User: How does a small protein grip a sheet where greasy and aromatic side chains lie among charged ones? That is the problem posed by bacterial small ribosomal subunit protein bS6.

Target: MRRYETIYIANPNLDDEALKEVVAKFSDLIKKQKGSIIKIDEWGKRKMAYEVKRFDKGHYVLLDFCGLPEMVTELERNLKLDDRILKYSTVKIDEDVDPAELIVEEEKTEDSKENQVEEKQIESAEEA

Starting minibinder: NERERVVEEALRLAEKYRGKLPEADFLIFIAEPYKRAMKEDPGFARKSFRFAKRLLKKLKRIVQ

Predicted starting complex, target first:
């Protein structure tokens, strides 16, 4: 299996419930294609570098997952066809990964993400 | 200032292929806000830089 990250940008006018539906759709699609979700990181609503479909903002979501290349093709096909999706891009992170090991790392990283943010702020303050 | 150099390289290459390759279009999206984001939301800036660096590598393979 290979590890990928996909960033997609969703319609900025989706409310929280509608955005959850979008996130669920694409995570479920990965699962249906026998892929494994490592992390879903919602980066929030952000201004885009230029206007897309007359929107200048969008909901940025990072999807970190494992699967076969054919699954990525299907994921991107569904992203392209969904009117709620403004833009998307996928990059390959690693090859020949074990999803079980990555899922454990993802759970650890989520807990450490909160701690890491606090550590980083403390470190910056101490150096200043 | 390696990160800023990577961002500048990414934007230079992406502008060359803007409108021609979706990877180039998205690279502008993710790399252009880097300096502004480092001031306002450093966590976003670091996460987006990592993605931009990988997308730059992907774009280079496509055009070379």
């Amino acid at each position: 299996m290979r590890r990928y990250e996909t960033i997609y940008i969703a319609n900025p006018n989706l409310d929280d419930e509608a955005l959850k539906e979008v996130v669920a759709k694409f995570s479920d699609l990965i699962k249906k294609q026998k892929g494994s979700i490592i992390k879903i990181d919602e980066w929030g609503k952000r201004k885009m570098a230029y206007e897309v479909k007359r929107f200048d903002k969008g909901h940025y979501v990072l999807l970190d997952f494992c699967g076969l290349p054919e699954m990525v093709t299907e994921l991107e096909r569904n992203l392209k066809l969904d009117d709620r999706i403004l833009k998307y891009s996928t990059v390959k992170i690693d090859e020949d990964v074990d999803p079980a090991e990555l899922i454990v790392e993802e759970e650890k990283t989520e807990d450490s993400k909160e701690n890491q943010v606090e550590e980083k702020q403390i470190e910056s303050a101490e150096e200043a | 200032n390696e990160r800023e150099r990577v961002v500048e390289e990414a934007l230079r290459l992406a502008e060359k292929y803007r409108g021609k390759l979706p990877e180039a279009d998205f690279l502008i999206f993710i790399a252009e806000p880097y300096k502004r984001a480092m001031k306002e939301d450093p966590g976003f800036a670091r996460k987006s830089f990592r993605f931009a660096k990988r997308l730059l590598k992907k774009l280079k393979r496509i055009v070379q």

Reply: Comparing mutants can suggest an answer. Every structure and binding effect here is inferred by computation, not observed.

User: All mutations are in the binder, each made on the working design, the best so far. Its Asp41 forms a salt bridge with target Arg46, and its Leu55 rests on target Val91. Should I expect aspartate 41 to isoleucine with leucine 55 to asparagine to boost binding?

Reply: No, expect a steep decline, with no reliable pose. Losing an ion pair and a greasy contact together is the likely cause.

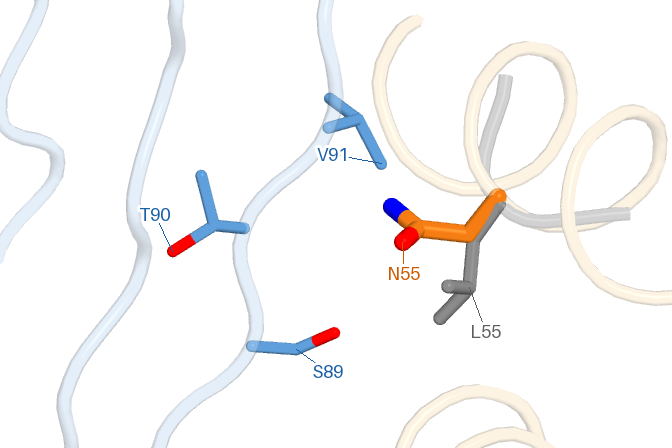
Leucine 55 to asparagine near target Val91, with the old side chain gray, the new orange and target residues blue. Here and below, any dashes link polar atoms that lie close in one sampled model; only those that persist from model to model count as bonds in the text.

User: Binder Lys47 pairs with target Asp41 and lies against target Trp43. Briefly: lysine 47 to alanine plus leucine 55 to alanine, and binding?

Reply: Predicted to impair it severely, leaving no dependable placement. Alanine is probably too short to replace either side chain.

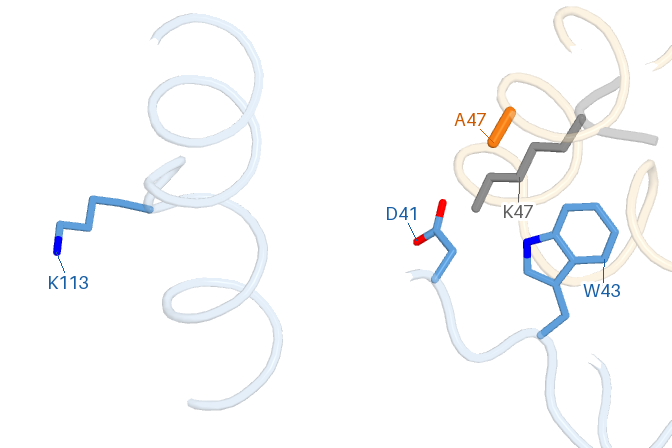
Lysine 47 to alanine near target Asp41 and Trp43.

User: Binder Arg18 and Ile28 both touch target Tyr50. Is arginine 18 to tryptophan with isoleucine 28 to alanine likely to strengthen binding?

Reply: No, it is predicted to weaken it. Both still touch Tyr50, though alanine may cover less of the ring. Binder Phe29 gains a backbone hydrogen bond to target Tyr60, but binder Arg50 nears the like-charged target Arg3.

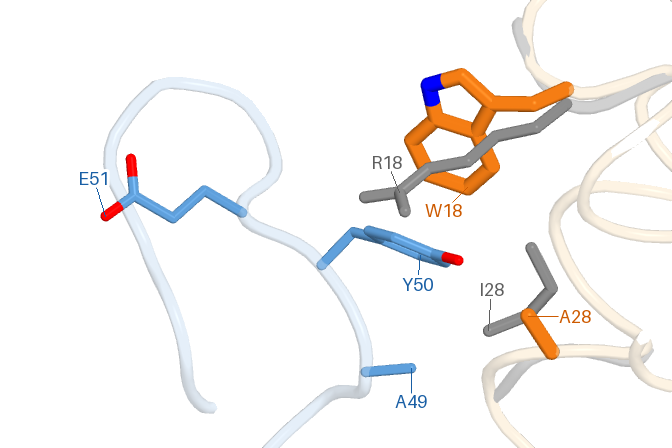
Arginine 18 to tryptophan and isoleucine 28 to alanine around target Tyr50.

User: Binder Ser48 touches target Trp43, and binder Arg50 sits near target Lys39. Should I expect serine 48 to leucine with arginine 50 to lysine to boost binding?

Reply: No, expect little change, so the working design stays. The binder shifts, its Leu48 grazes target Ile7 and Trp43, and its Lys50 has no lasting partner.

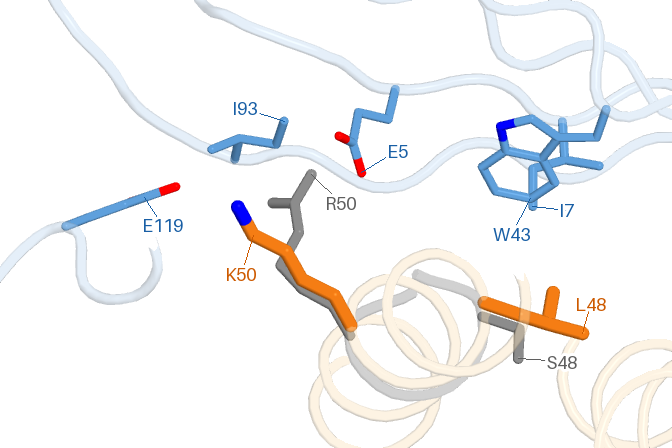
Serine 48 to leucine and arginine 50 to lysine, with target Ile7 and Trp43.

User: Binder Ile30 touches target Ile7, while binder Phe51, on the third helix, covers target Glu5, Ile7, Ser89 and Val91. Briefly: isoleucine 30 to lysine plus phenylalanine 51 to glutamine?

Reply: A large predicted loss, with no credible pose. Polar groups probably shed water here for little return.

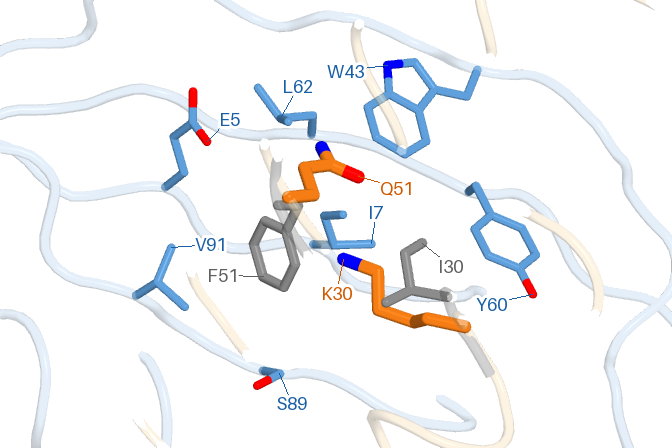
Isoleucine 30 to lysine and phenylalanine 51 to glutamine over target Ile7 and Val91.

User: The binder's own Arg46 has no regular target contact. Is arginine 46 to lysine with phenylalanine 51 to glutamate likely to strengthen binding?

Reply: No, weaker binding is predicted. Binder Lys46 stays free, while binder Glu51 meets target Trp43 and Leu62 but lies near target Glu5, suggesting repulsion. The pose shifts, and binder Arg54 leaves target Val91.

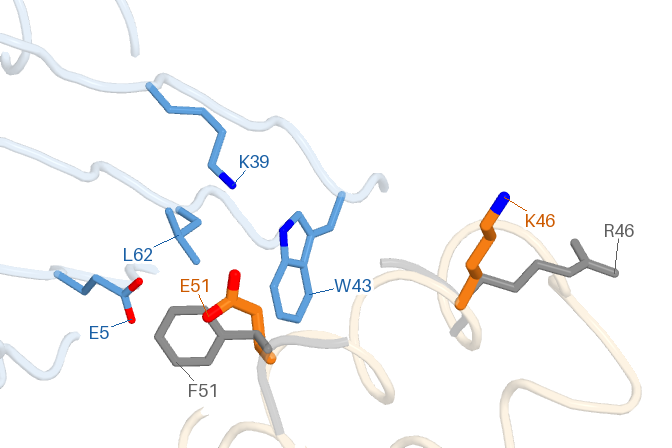
Arginine 46 to lysine and phenylalanine 51 to glutamate, with target Glu5, Trp43 and Leu62.

User: Binder Phe44 lies against target Trp43 and Arg46, and binder Lys58 hydrogen-bonds to target Thr90's backbone. Should I expect phenylalanine 44 to aspartate with lysine 58 to isoleucine to help?

Reply: No, expect a sharp decline and no settled pose. Aspartate cannot mimic a ring, and isoleucine's side chain cannot donate a hydrogen bond, so either could be responsible.

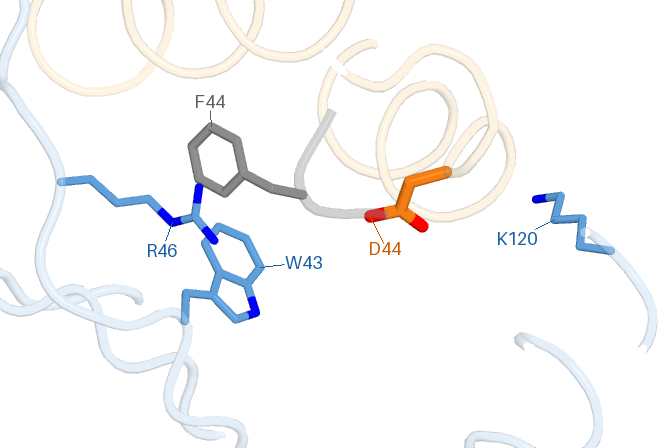
Phenylalanine 44 to aspartate beside target Trp43 and Arg46.

User: Binder Phe26, on the second helix, contacts target Ile7, Ile9, Lys87, Tyr88 and Ser89. Briefly: phenylalanine 26 to tyrosine plus aspartate 41 to glycine?

Reply: Predicted to impair binding greatly, with no trustworthy placement. The hydroxyl may fit poorly against the sheet, while glycine forfeits the salt bridge and may loosen the binder's loop.

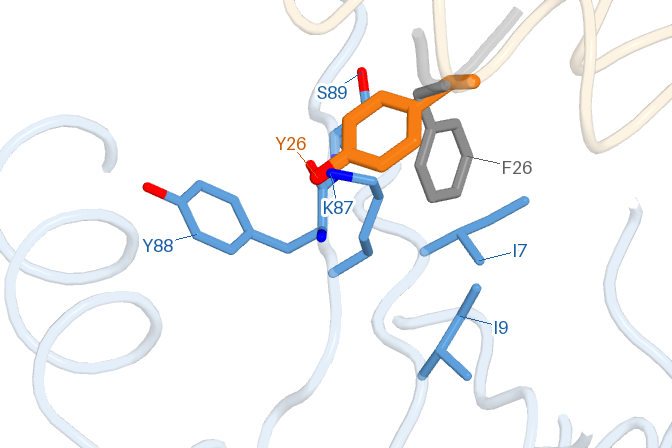
Phenylalanine 26 to tyrosine among target Ile7, Ile9 and Lys87.

User: Binder Glu32 just brushes target Ala49. Is glutamate 32 to leucine with serine 48 to glycine likely to strengthen binding?

Reply: No, expect it to weaken. Binder Leu32 settles against Ala49, but Gly48 hardly reaches target Trp43 and may destabilize the binder's helix.

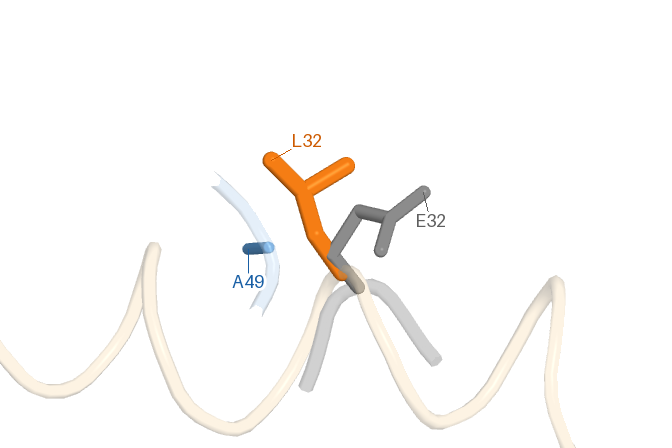
Glutamate 32 to leucine beside target Ala49.

User: Should I expect phenylalanine 26 to tyrosine to help when paired with lysine 47 to aspartate, at the bridge to target Asp41?

Reply: No, expect a drastic decline, without a reliable pose. The new acid would probably repel Asp41. Tyrosine is suspect too, but neither mutant carrying it isolates it.

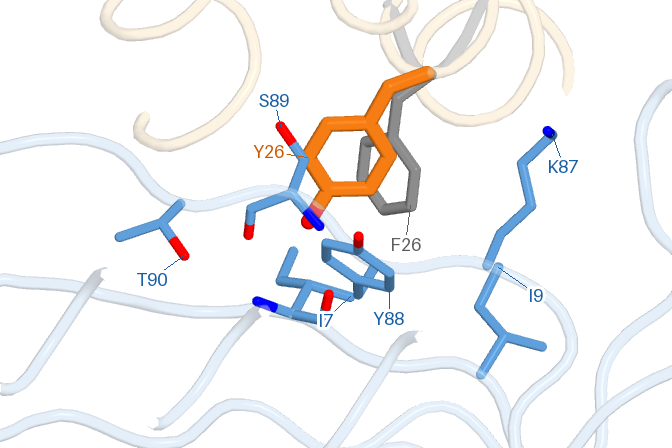
Phenylalanine 26 to tyrosine near target Ile7, Tyr88 and Ser89.

User: Binder Asp25 skims target Tyr50 and Lys87. Briefly: aspartate 25 to tyrosine plus lysine 47 to tryptophan?

Reply: Predicted binding falls steeply, and the placement becomes uncertain. Tryptophan cannot keep lysine's salt bridge, and either bulky ring may crowd the interface.

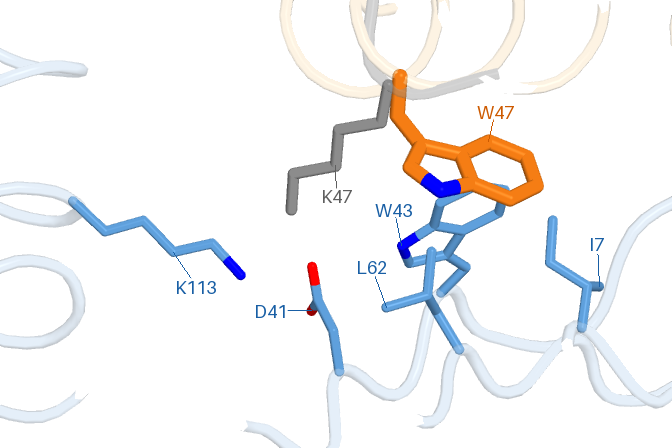
Lysine 47 to tryptophan near target Asp41 and Trp43.

User: Binder Glu32 and Arg46 make little or no target contact. Is glutamate 32 to lysine with arginine 46 to glutamate likely to strengthen binding?

Reply: Yes, a gain is predicted, and this becomes the working design. Neither new residue holds onto the target, so the benefit seems indirect. The binder repositions: its Phe29 trades target Val52 for Tyr60, and its Pro33 meets target Ala49, although its Arg36 approaches target Lys47.

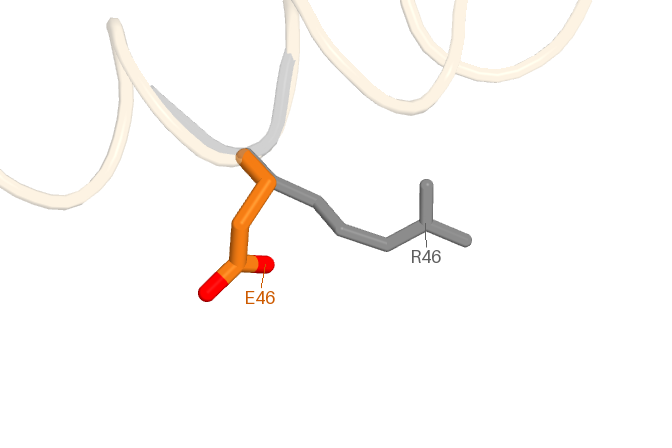
Arginine 46 to glutamate, with no target residue near enough to draw.

User: Binder Arg54 now pairs with target Glu5 and rests on target Val91 and Ile93; binder Arg3 has no regular target partner. Should I expect arginine 3 to tyrosine with arginine 54 to tryptophan to boost binding?

Reply: No, expect a decline. Binder Tyr3 stays free, and Trp54 keeps the greasy contacts but loses the salt bridge, a plausible cause. Binder Phe29 also leaves target Tyr60.

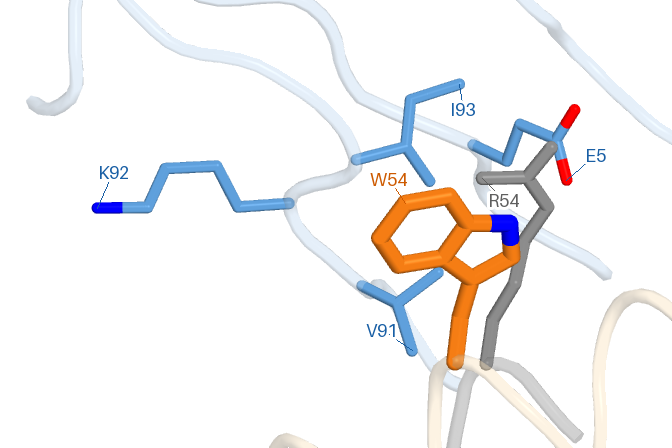
Arginine 54 to tryptophan with target Glu5, Val91 and Ile93.

User: Binder Arg36 lies against target Lys47, and binder Phe44 now touches target Tyr60 besides Trp43 and Arg46. Briefly: arginine 36 to aspartate plus phenylalanine 44 to tyrosine?

Reply: Predicted to impair binding. Binder Asp36 makes no lasting contact, and Tyr44 keeps target Trp43 and Arg46 but loses Tyr60. Lost packing may outweigh any relief from repulsion.

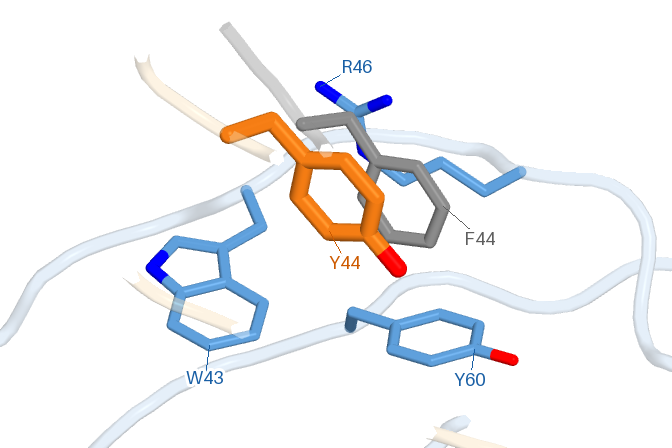
Phenylalanine 44 to tyrosine with target Trp43, Arg46 and Tyr60.

User: Binder Lys47 still pairs with target Asp41, while binder Lys57 is unengaged. Is lysine 47 to glutamate with lysine 57 to leucine likely to strengthen binding?

Reply: No, modelled binding weakens. Leu57 stays unengaged, while Glu47 touches target Trp43 but probably repels Asp41. The binder moves, and its Arg54 loses the bridge to target Glu5.

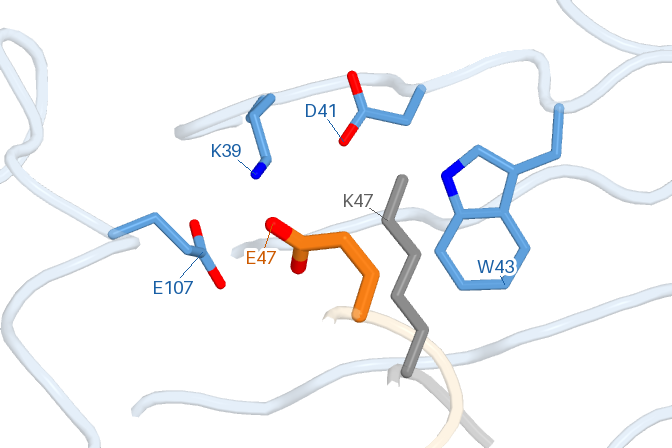
Lysine 47 to glutamate near target Asp41 and Trp43.

User: Binder Phe29 nestles among target Ile9, Met48, Tyr50, Tyr60 and Lys87; binder Lys53 grazes target Glu118. Should I expect phenylalanine 29 to tyrosine with lysine 53 to serine to help?

Reply: No, expect a large decline. Binder Ser53 has no target partner, and Tyr29 exchanges target Ile9 and Tyr60 for Val52. The hydroxyl may be displacing the binder, whose Pro33 and Phe44 also lose contacts, though its Arg18, Ile28 and Lys32 gain some.

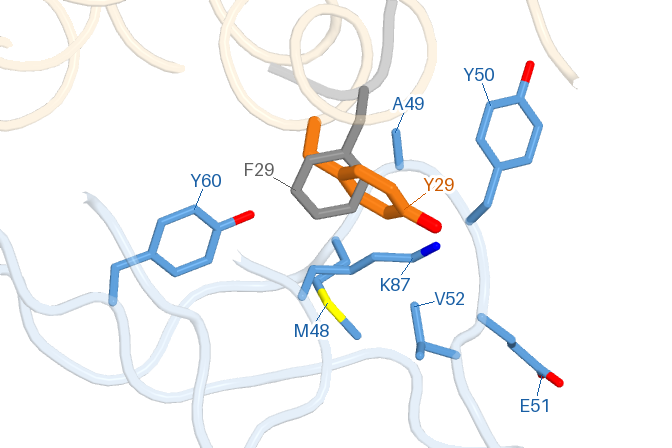
Phenylalanine 29 to tyrosine among target Met48, Tyr50, Val52 and Tyr60.

User: Binder Pro33 rests on target Ala49, and binder Ser48 on target Trp43. Briefly: proline 33 to asparagine plus serine 48 to asparagine, and binding?

Reply: Predicted to improve it, so both join the working design. Binder Asn33 hydrogen-bonds to target Tyr60 and Ala49's backbone, while binder Asn48 lightly touches target Trp43 and Tyr60. Binder Phe51 gains target Leu62, though Phe26 loses target Ile9. The new hydrogen bonds, and removing proline from a helix, are plausible reasons, but neither mutation is isolated.

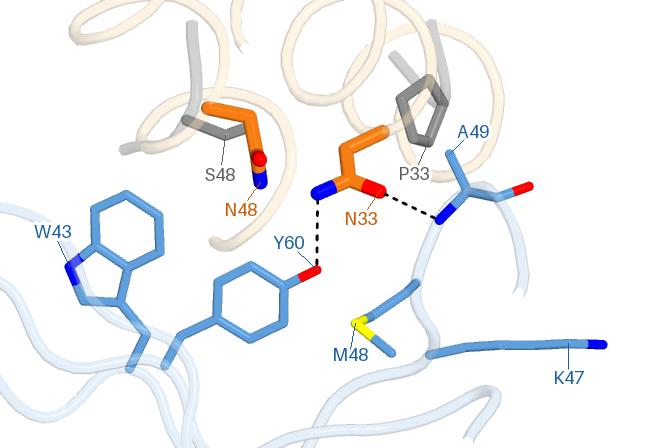
Proline 33 to asparagine and serine 48 to asparagine, with target Trp43, Ala49 and Tyr60.

User: Binder Asp25 grazes target Tyr50, and binder Phe44 still meets target Trp43, Arg46 and Tyr60. Is aspartate 25 to leucine with phenylalanine 44 to tyrosine likely to strengthen binding?

Reply: No, it is predicted to weaken it greatly. Binder Leu25 has no lasting contact, while Tyr44 keeps target Trp43 and Arg46 and hydrogen-bonds to Tyr60. These contacts don't explain so large a loss.

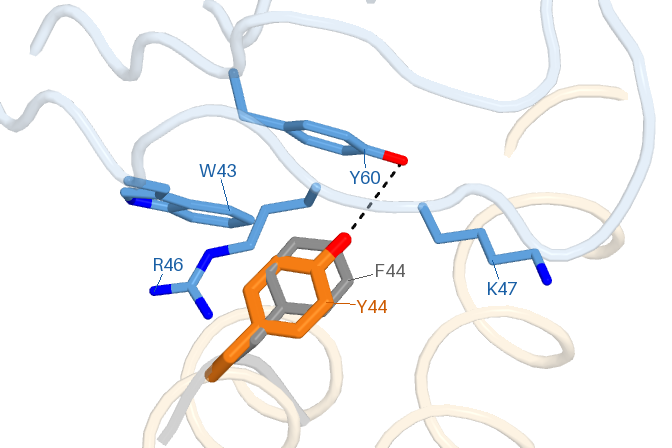
Phenylalanine 44 to tyrosine beside target Trp43, Arg46 and Tyr60.

User: Which design is best overall?

Reply: The one carrying glutamate 32 to lysine, proline 33 to asparagine, arginine 46 to glutamate and serine 48 to asparagine. It is predicted to bind far better than the start, with a confidently modelled interface.

Final design: NERERVVEEALRLAEKYRGKLPEADFLIFIAKNYKRAMKEDPGFAEKNFRFAKRLLKKLKRIVQ

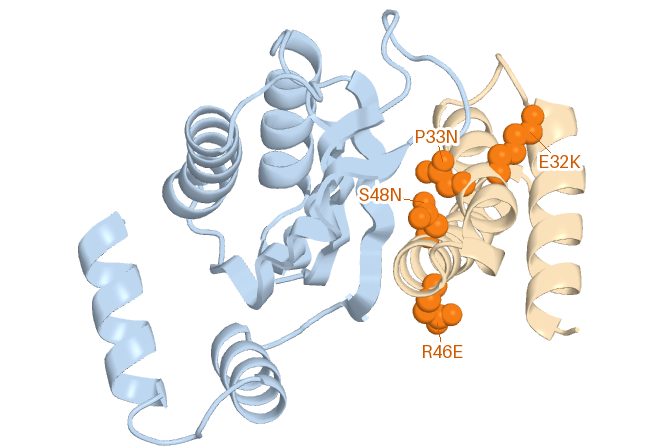
The final complex, with the target pale blue, the binder pale orange and the mutated side chains as orange spheres.

User: What does this target want from a binder?

Reply: The predictions favor a nonpolar core: binder Phe26, Phe51 and Leu55 on the sheet around target Ile7 and Val91, binder Phe29 against the loop bearing target Met48 and Tyr50, and binder Phe44 on target Trp43. Around it they favor matched charges, with binder Asp41, Lys47 and Arg54 meeting target Arg46, Asp41 and Glu5 respectively, plus hydrogen bonds from binder Asn33 and Lys58 to the target's backbone.

Because the mutations come in pairs, individual preferences remain inferences. Still, the predictions argue against polar replacements in the core, even tyrosine at binder positions 26, 29 or 44, and against giving up a salt bridge or placing an acid opposite target Glu5 or Asp41.